# Fitting a minibinder to an ESAT-6-like protein

A methionine lies amid the leucines, isoleucines and valines of a helical surface on the target, an ESAT-6-like protein from Nocardia. A 94-residue minibinder starts with its first strand and second helix against this surface.

Target: MPAPGHGFSVVPEQVRDVGIYIYGLADTLSGALNSAGEEVAELLNGSWTGDYADEFSEGWTEVHDGGRQIFAALATMAEKLGVTAETFQSVDANNAAALDIPKLNWT

Starting binder: SPKLTVLDFEVSEDIKTIYLEAEVGDEIFYATGVRDGNTVTVTVESDDGTETRTMDIDDVAEFFVEVFSEFGDEDAAFVAAVIGRVAELLWKLN

The two are predicted to dock like this:
Amino acid sequence: MPAPGHGFSVVPEQVRDVGIYIYGLADTLSGALNSAGEEVAELLNGSWTGDYADEFSEGWTEVHDGGRQIFAALATMAEKLGVTAETFQSVDANNAAALDIPKLNWT
Amino acid sequence: SPKLTVLDFEVSEDIKTIYLEAEVGDEIFYATGVRDGNTVTVTVESDDGTETRTMDIDDVAEFFVEVFSEFGDEDAAFVAAVIGRVAELLWKLN
């Protein structure tokens, strides 16, 4: 049995505007994580191996997982503030395809 | 390491009261913040007990980090900070 929900409660316009703002932050975060992940993956696509590379890859995985958690919180709060998740799905699908093992270039 | 998941987030029509329901590990946290002027009083309830504190609006994210860092990993602390900043932003609308 579905719980009684709030459905489409009226949300004040300025609260919905905050929802739109944090939705945009989630979109920006997803783009940034995707871009950084691509750069790190290109670094590790080459010959960098060994204990330091493994440790860096683990650290990047933790950063990526943390970023996705922040993304999920922002998306959930935006939805609760009256912004739908549907426009968000197209951005999320693009970003989910990009994340791989990080690479980092040092000189 | 326990993640922090937002289960519910609600704002009263006058934007003075903000409610959060969150999960860290197997524990559910219920937080209610009520603004009065430039301060907010936040009550956090869980199976471990209840904590209530009055603070400046600008300190809410730090308080959430303090509370949730005890129960979650470093990523949960970052999520707590983000939730707190969103609450601060909402309270500052008025």
């Amino acid at each position: 049995m579905p719980a009684p929900g709030h459905g489409f409660s009226v949300v004040p316009e300025q609260v919905r505007d905050v929802g739109i703002y944090i939705y945009g932050l989630a979109d920006t975060l997803s783009g940034a994580l995707n871009s950084a992940g691509e750069e790190v993956a290109e670094l590790l696509n080459g010959s960098w191996t060994g204990d330091y590379a493994d440790e860096f890859s683990e650290g990047w995985t933790e950063v990526h997982d943390g970023g996705r958690q922040i993304f999920a919180a922002l998306a959930t709060m935006a939805e609760k503030l009256g912004v739908t998740a549907e426009t968000f799905q197209s951005v999320d699908a693009n970003n989910a395809a990009a994340l791989d093992i990080p690479k980092l270039n040092w000189t | 390491s326990p993640k922090l998941t937002v289960l519910d987030f609600e704002v009263s029509e006058d934007i003075k009261t903000i409610y959060l329901e969150a999960e860290v590990g197997d524990e559910i946290f219920y937080a209610t913040g009520v603004r009065d002027g430039n301060t907010v009083t936040v009550t956090v309830e869980s199976d471990d007990g209840t904590e209530t504190r009055t603070m400046d609006i600008d300190d809410v994210a730090e308080f959430f980090v303090e509370v949730f860092s005890e129960f979650g990993d470093e990523d949960a602390a970052f999520v707590a900070a983000v939730i707190g900043r969103v609450a601060e932003l909402l309270w500052k609308l008025n």

All structures and outcomes here come from computation, not measurement. Each mutant applies its swaps to the best design so far and is compared with it. Residues belong to the binder unless assigned to the target.

## Mutant 1

Problem: On the first strand, D8 forms a salt bridge with target K80, and E10 grazes target H6. What does D8→H/E10→L do?

Solution: It ranks far worse, and no reliable complex emerges. Removing two negative charges, one paired with a lysine, may cost electrostatic attraction, though neither swap is tested alone.

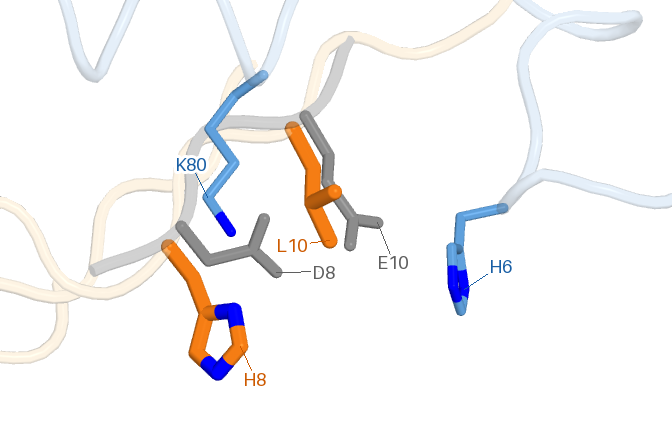
D8→H/E10→L near target H6 and K80, with old side chains gray, new ones orange and target residues blue. These views use one predicted model apiece and draw its polar contacts as dashes; the description keeps to bonds found in a majority of the models.

## Mutant 2

Problem: Strand residue F9 rests on target M77, K80 and L81. In the second helix, A76 skims target Q69 and L93 meets target Q14, V15 and V18. How does F9→A/A76→P/L93→K fare?

Solution: The set is predicted to be severely damaging, leaving the binder's placement uncertain. Losing the ring, straining a helix with proline and putting a charge beside valines could each contribute.

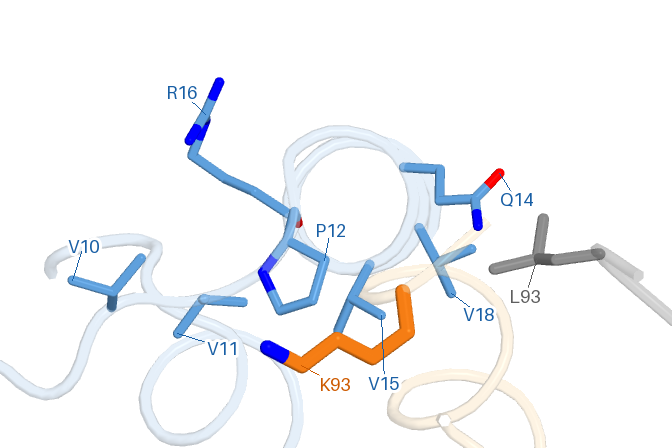
L93→K on the earlier pose, near target Q14, V15 and V18.

## Mutant 3

Problem: Helix residue F78 brushes target I70, while I83 leans on target M77. What happens when both shrink in F78→L/I83→A?

Solution: The rank hardly moves, so the starting design stays. L78 settles against target I70 and A83 still reaches target M77, suggesting that neither position needs its original bulk.

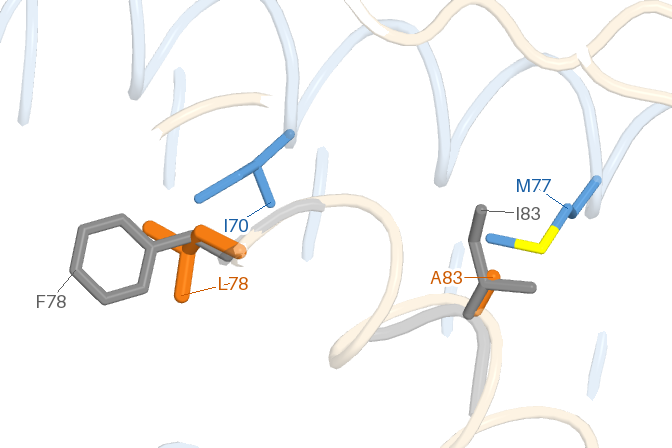
F78→L/I83→A beside target I70 and M77, with the old binder laid onto the new pose.

## Mutant 4

Problem: Loop residue E13 lightly touches target P12, and L93 covers target Q14, V15 and V18. Where does E13→Q/L93→M rank?

Solution: It ranks worse. M93 keeps the same partners, and Q13 only grazes target V10 and P12. These contacts do not explain the decline.

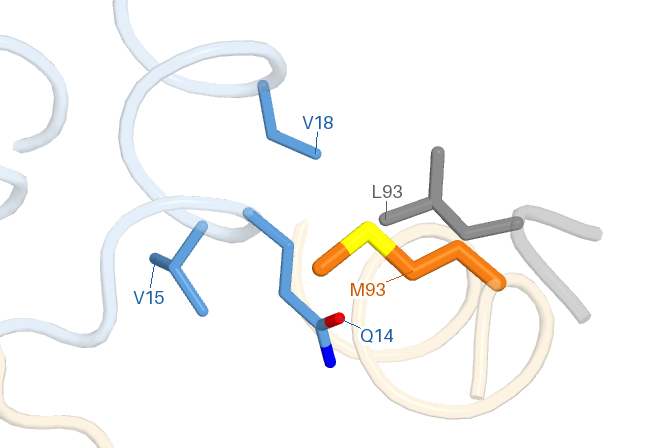
L93→M with target Q14, V15 and V18.

## Mutant 5

Problem: F9 sits on target M77, K80 and L81. Along the helix, D75 touches target G66 and hydrogen-bonds to target Q69, F78 skims target I70, and V82 meets target L74. What follows from F9→W/D75→Q/F78→L/V82→L?

Solution: The combination is predicted to be damaging. The binder shifts: W9 lacks the contact with target L81, Q75 lacks the hydrogen bond, and L90 leaves target V15. New contacts, including a salt bridge from E10 to target K80, apparently fail to compensate. The larger side chains may displace the binder.

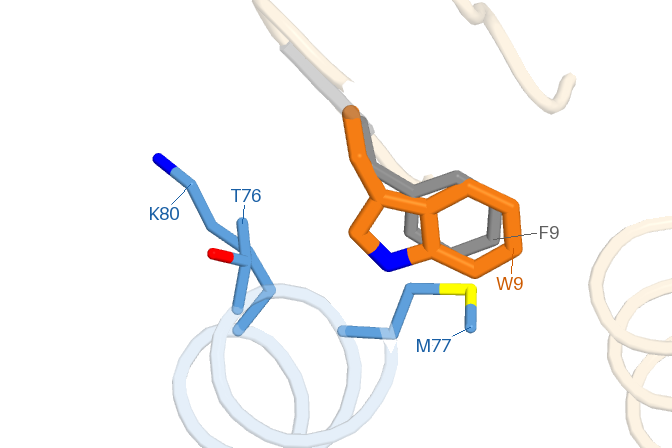
F9→W near target T76, M77 and K80, with the old binder laid onto the new pose.

## Mutant 6

Problem: Helix residue V79 lies against target Q69 and I70, and L93 against target Q14, V15 and V18. What is the effect of V79→D/L93→Y?

Solution: This mutant ranks far worse and has no dependable docked arrangement. Burying aspartate's charge against isoleucine is plausibly costly, and tyrosine may crowd the helix end.

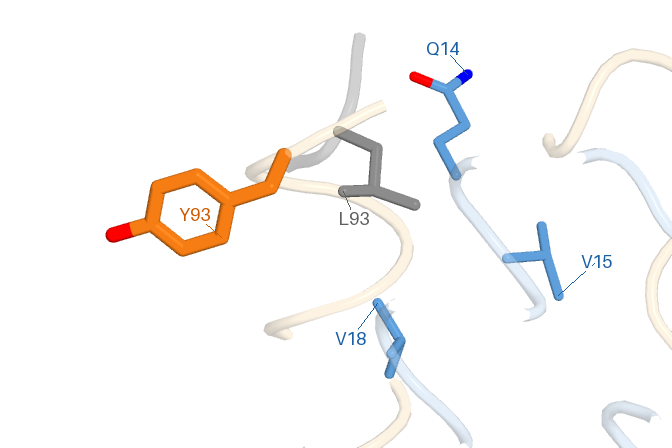
L93→Y on the earlier pose, beside target Q14, V15 and V18.

## Mutant 7

Problem: I83 contacts target M77, L93 spans target Q14, V15 and V18, and terminal N94 just reaches target Q14. Does I83→V/L93→A/N94→A change the ranking?

Solution: The swaps are predicted to be tolerated, without gain, and are not kept. V83 holds target M77, A93 retains only target Q14, and A94 has no lasting partner. Leucine's reach at 93 therefore seems dispensable here.

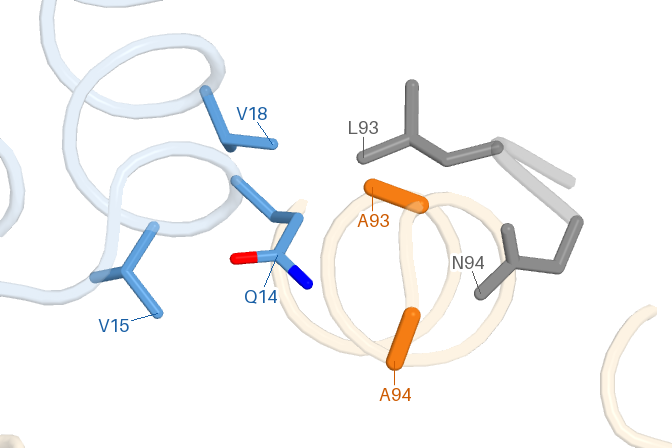
L93→A/N94→A near target Q14, V15 and V18.

## Mutant 8

Problem: D8 pairs with target K80, helix residue L90 nestles among target V15, V18 and L81, and L93 adjoins target Q14, V15 and V18. What comes of D8→E/L90→R/L93→I?

Solution: The prediction is severely damaging, with no convincing placement. Arginine is the likeliest culprit, since it brings charge into a nonpolar cluster, but the milder swaps cannot be cleared.

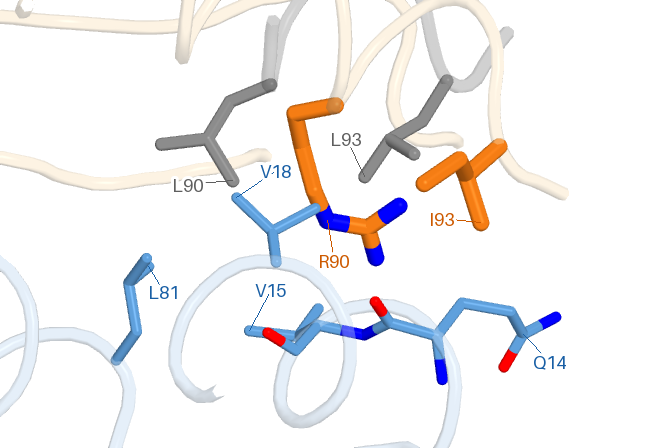
L90→R/L93→I among target Q14, V15, V18 and L81.

## Mutant 9

Problem: F9 contacts target M77, K80 and L81, E10 grazes target H6, and V79 meets target Q69 and I70. How does F9→I/E10→Q/V79→F compare?

Solution: It ranks worse. Q10 gains target F8 and F79 adds target G66, but I9 misses target L81 and D75 loses target G66. Isoleucine may lack the reach needed at 9, or the ring at 79 may crowd its neighbor.

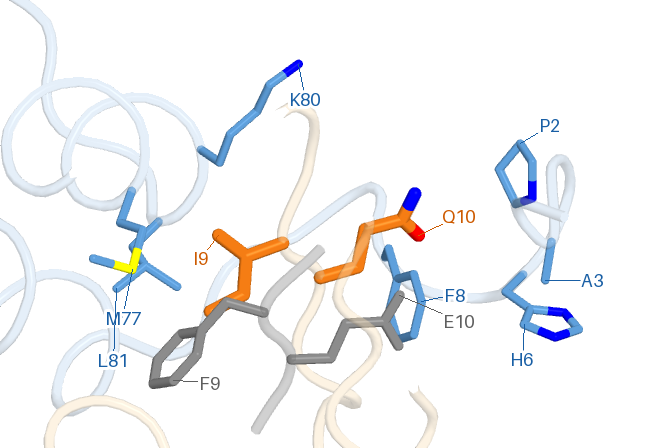
F9→I/E10→Q near target H6, F8, M77, K80 and L81.

## Mutant 10

Problem: Late in the helix, L89 touches target V18 and Y21, and L90 touches target V15, V18 and L81. What does L89→K/L90→I do?

Solution: The pair is predicted to be advantageous and enters the best design so far. K89 keeps both partners, I90 keeps the valines but not target L81, and I15 gains target P12. Lysine's carbon chain may lie along the tyrosine while its charge stays in water, though either swap could supply the benefit.

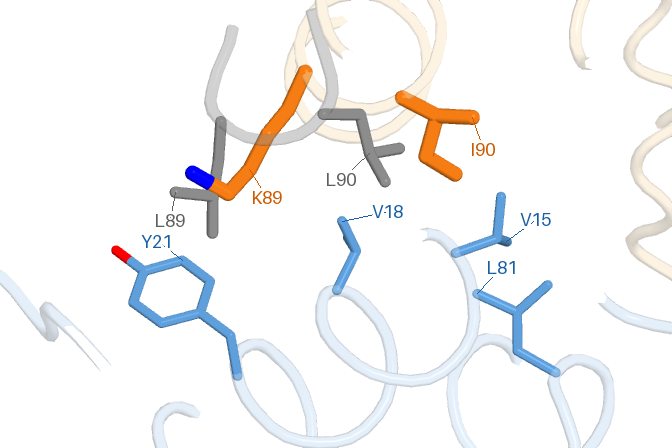
L89→K/L90→I beside target V15, V18, Y21 and L81.

## Mutant 11

Problem: Loop residue I15 sits against target P12, Q14 and V15, while Y30 on the third strand has no steady partner. D75 meets target G66, and F78 brushes target I70. Where does I15→W/Y30→F/D75→Y/F78→W land?

Solution: It ranks far worse. Yet W15 keeps its partners, Y75 hydrogen-bonds to the backbone of target E62, and W78 presses on target I70. The contacts offer no clear cause, although so much aromatic bulk may be hard to accommodate.

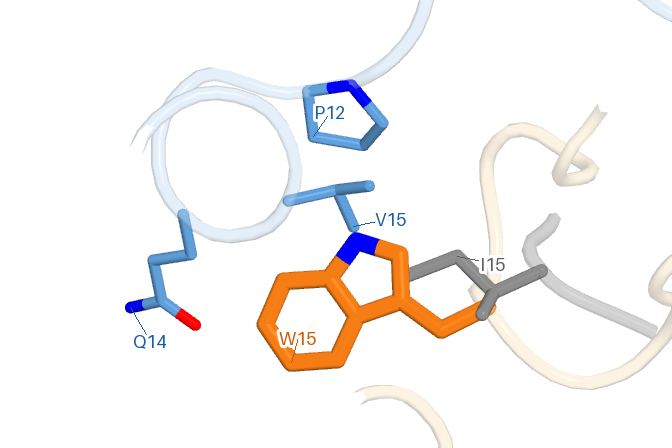
I15→W with target P12, Q14 and V15.

## Mutant 12

Problem: K3, in the opening loop, rests on target Q69, and T17 on the second strand makes no lasting contact. What about K3→V/T17→I?

Solution: The predicted effect is neutral, and the mutant is set aside. V3 keeps target Q69, I17 finds target F8, and V82 adds target I70. Extra contacts alone do not guarantee a better rank.

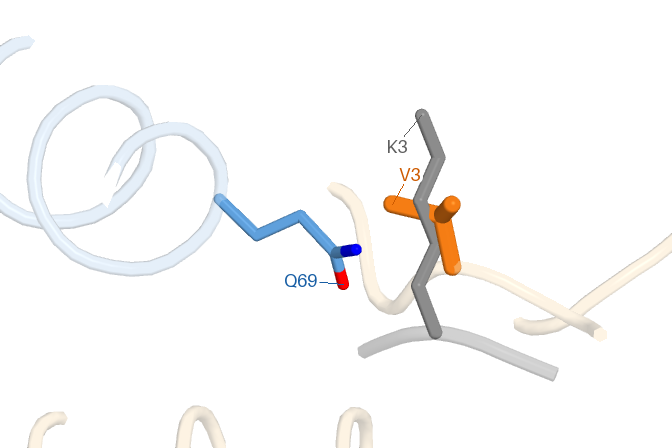
K3→V beside target Q69.

## Mutant 13

Problem: T17 has no steady partner. Early in the helix, D75 meets target G66, A76 skims target Q69, and V79 contacts target Q69 and I70. How does T17→I/D75→N/A76→V/V79→T fare?

Solution: It ranks better, and all four swaps carry forward. I17 reaches target F8, the swapped helix positions keep their partners, and L4 gains a backbone hydrogen bond to target Q69. Since T17→I brings no gain alongside K3→V, the helix swaps probably matter. Asparagine may ease repulsion near target E62, while threonine offers valine's shape with a polar group.

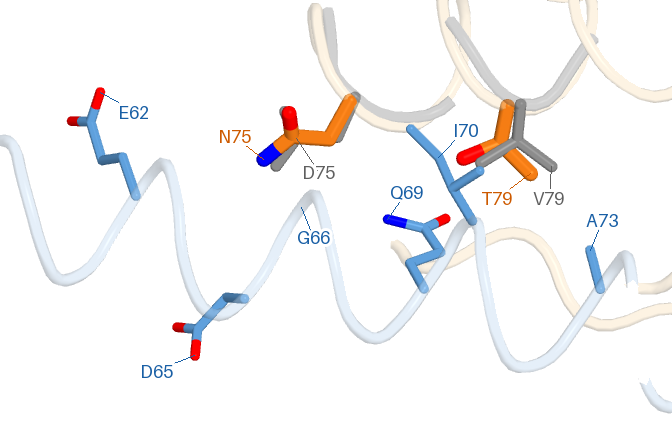
D75→N/V79→T near target E62, D65, G66, Q69 and I70.

## Mutant 14

Problem: E10 now hydrogen-bonds to the backbone of target H6 and G7 and lies against target H6 and F8. In the helix, F78 grazes target I70 and G84 has no stable contact. What results from E10→A/F78→R/G84→A?

Solution: Predicted to be advantageous, this becomes the best design so far. A10 keeps only target F8, R78 stays peripheral, A84 remains off the interface, and I83 adds target A73. The contacts explain little. Alanine may steady the helix, and arginine may suit an exposed position.

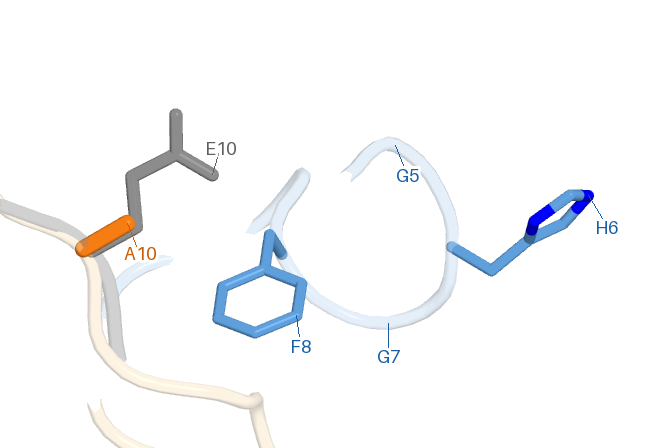
E10→A beside target G5, H6, G7 and F8.

## Mutant 15

Problem: On the first strand, A10 touches target F8 and V11 touches target V15. V76 brushes target Q69, and K89 lies along target V18 and Y21. What happens with A10→L/V11→P/V76→F/K89→R?

Solution: The mutant ranks far worse, with no trustworthy model of the complex. Proline removes a backbone hydrogen-bond donor and may distort the strand, though the three enlarged side chains could also interfere.

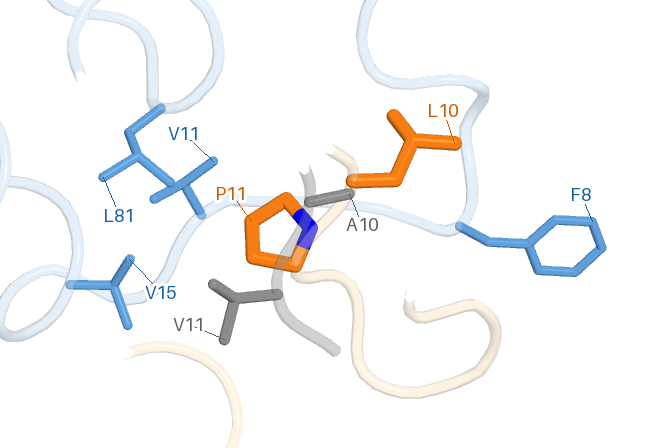
A10→L/V11→P near target F8, V15 and L81.

## Mutant 16

Problem: D8 now only grazes target K80, while F9 contacts target M77, K80 and L81. I15 covers target P12, Q14 and V15, and I17 meets target F8. How does D8→G/F9→Y/I15→A/I17→V rank?

Solution: It is predicted to be severely damaging. Y9 keeps its partners, but A15 merely skims target V15, V17 lets go of target F8, and L93 loses its packing. Trimming the isoleucines may loosen this end of the interface, although neither swap is isolated.

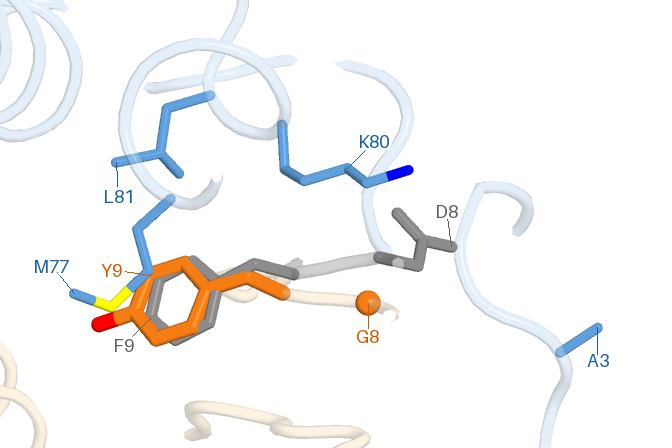
D8→G/F9→Y near target M77, K80 and L81.

## Mutant 17

Problem: Strand residues Y19 and E45 touch target P4 and M1, respectively. T79 meets target Q69 and I70, and V82 meets target I70 and L74. What does Y19→I/E45→M/T79→Y/V82→L bring?

Solution: It brings a far worse rank and no settled binding position. Extra bulk at 79 and 82 may push the helix away, consistent with mutants 5 and 9. Contacts with the target's N-terminal tail could suffer too.

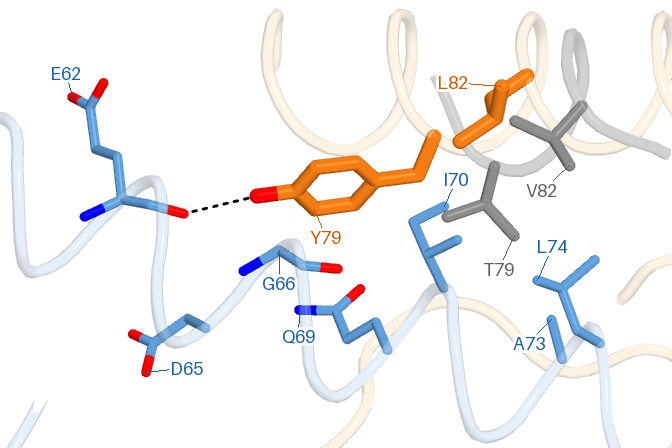
T79→Y/V82→L near target G66, Q69, I70 and L74.

## Mutant 18

Problem: Helix residue V86 rests on target I22 and M77, and I90 on target V15 and V18. How does V86→Y/I90→M compare?

Solution: The pair is predicted to be tolerated, ranking about level, and is not adopted. Y86 contacts target Y21, I22 and L74, M90 contacts target V18 and L81, and K89 loses target Y21. Gains and losses may cancel.

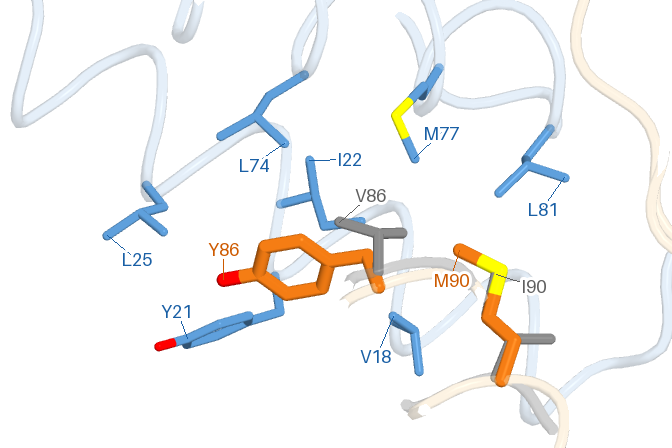
V86→Y/I90→M among target V18, Y21, I22, L74, M77 and L81.

## What the target wants

The best design overall is mutant 14, which also inherits the swaps of mutants 10 and 13. It ranks far better than the start, and its interface is predicted with confidence.

Final binder: SPKLTVLDFAVSEDIKIIYLEAEVGDEIFYATGVRDGNTVTVTVESDDGTETRTMDIDDVAEFFVEVFSEFGDENVARTAAVIARVAEKIWKLN

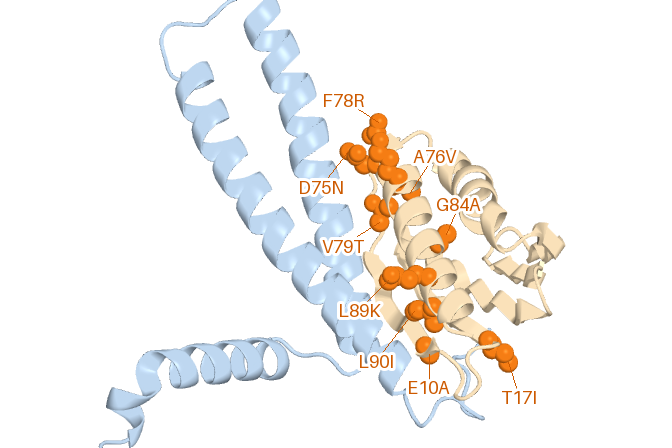
The final complex, with the target pale blue, the binder pale orange and side chains that differ from the start as orange spheres.

The predictions favor a nonpolar core against the target's helices: F9 on target M77, K80 and L81, V82 on target I70 and L74, I83 and V86 around target M77, and I90 on target V15 and V18. Beside this core, I15 covers target P12, Q14 and V15, while A10 and I17 meet target F8 and E13 hydrogen-bonds to the target's tail.

At the edges, they favor compact, neutral polar residues at 75 and 79, near target G66 and Q69, and lysine at 89 along target Y21. Smaller side chains appear acceptable at 83 and 93, as does tyrosine at 86 when paired with methionine at 90.

Because swaps always come in groups, the cautions are inferences. The predictions favor keeping phenylalanine at 9 and isoleucine at 15, and avoiding charge at 79 or 90, added bulk at 79 or 82, and proline in the contacting strand or helix.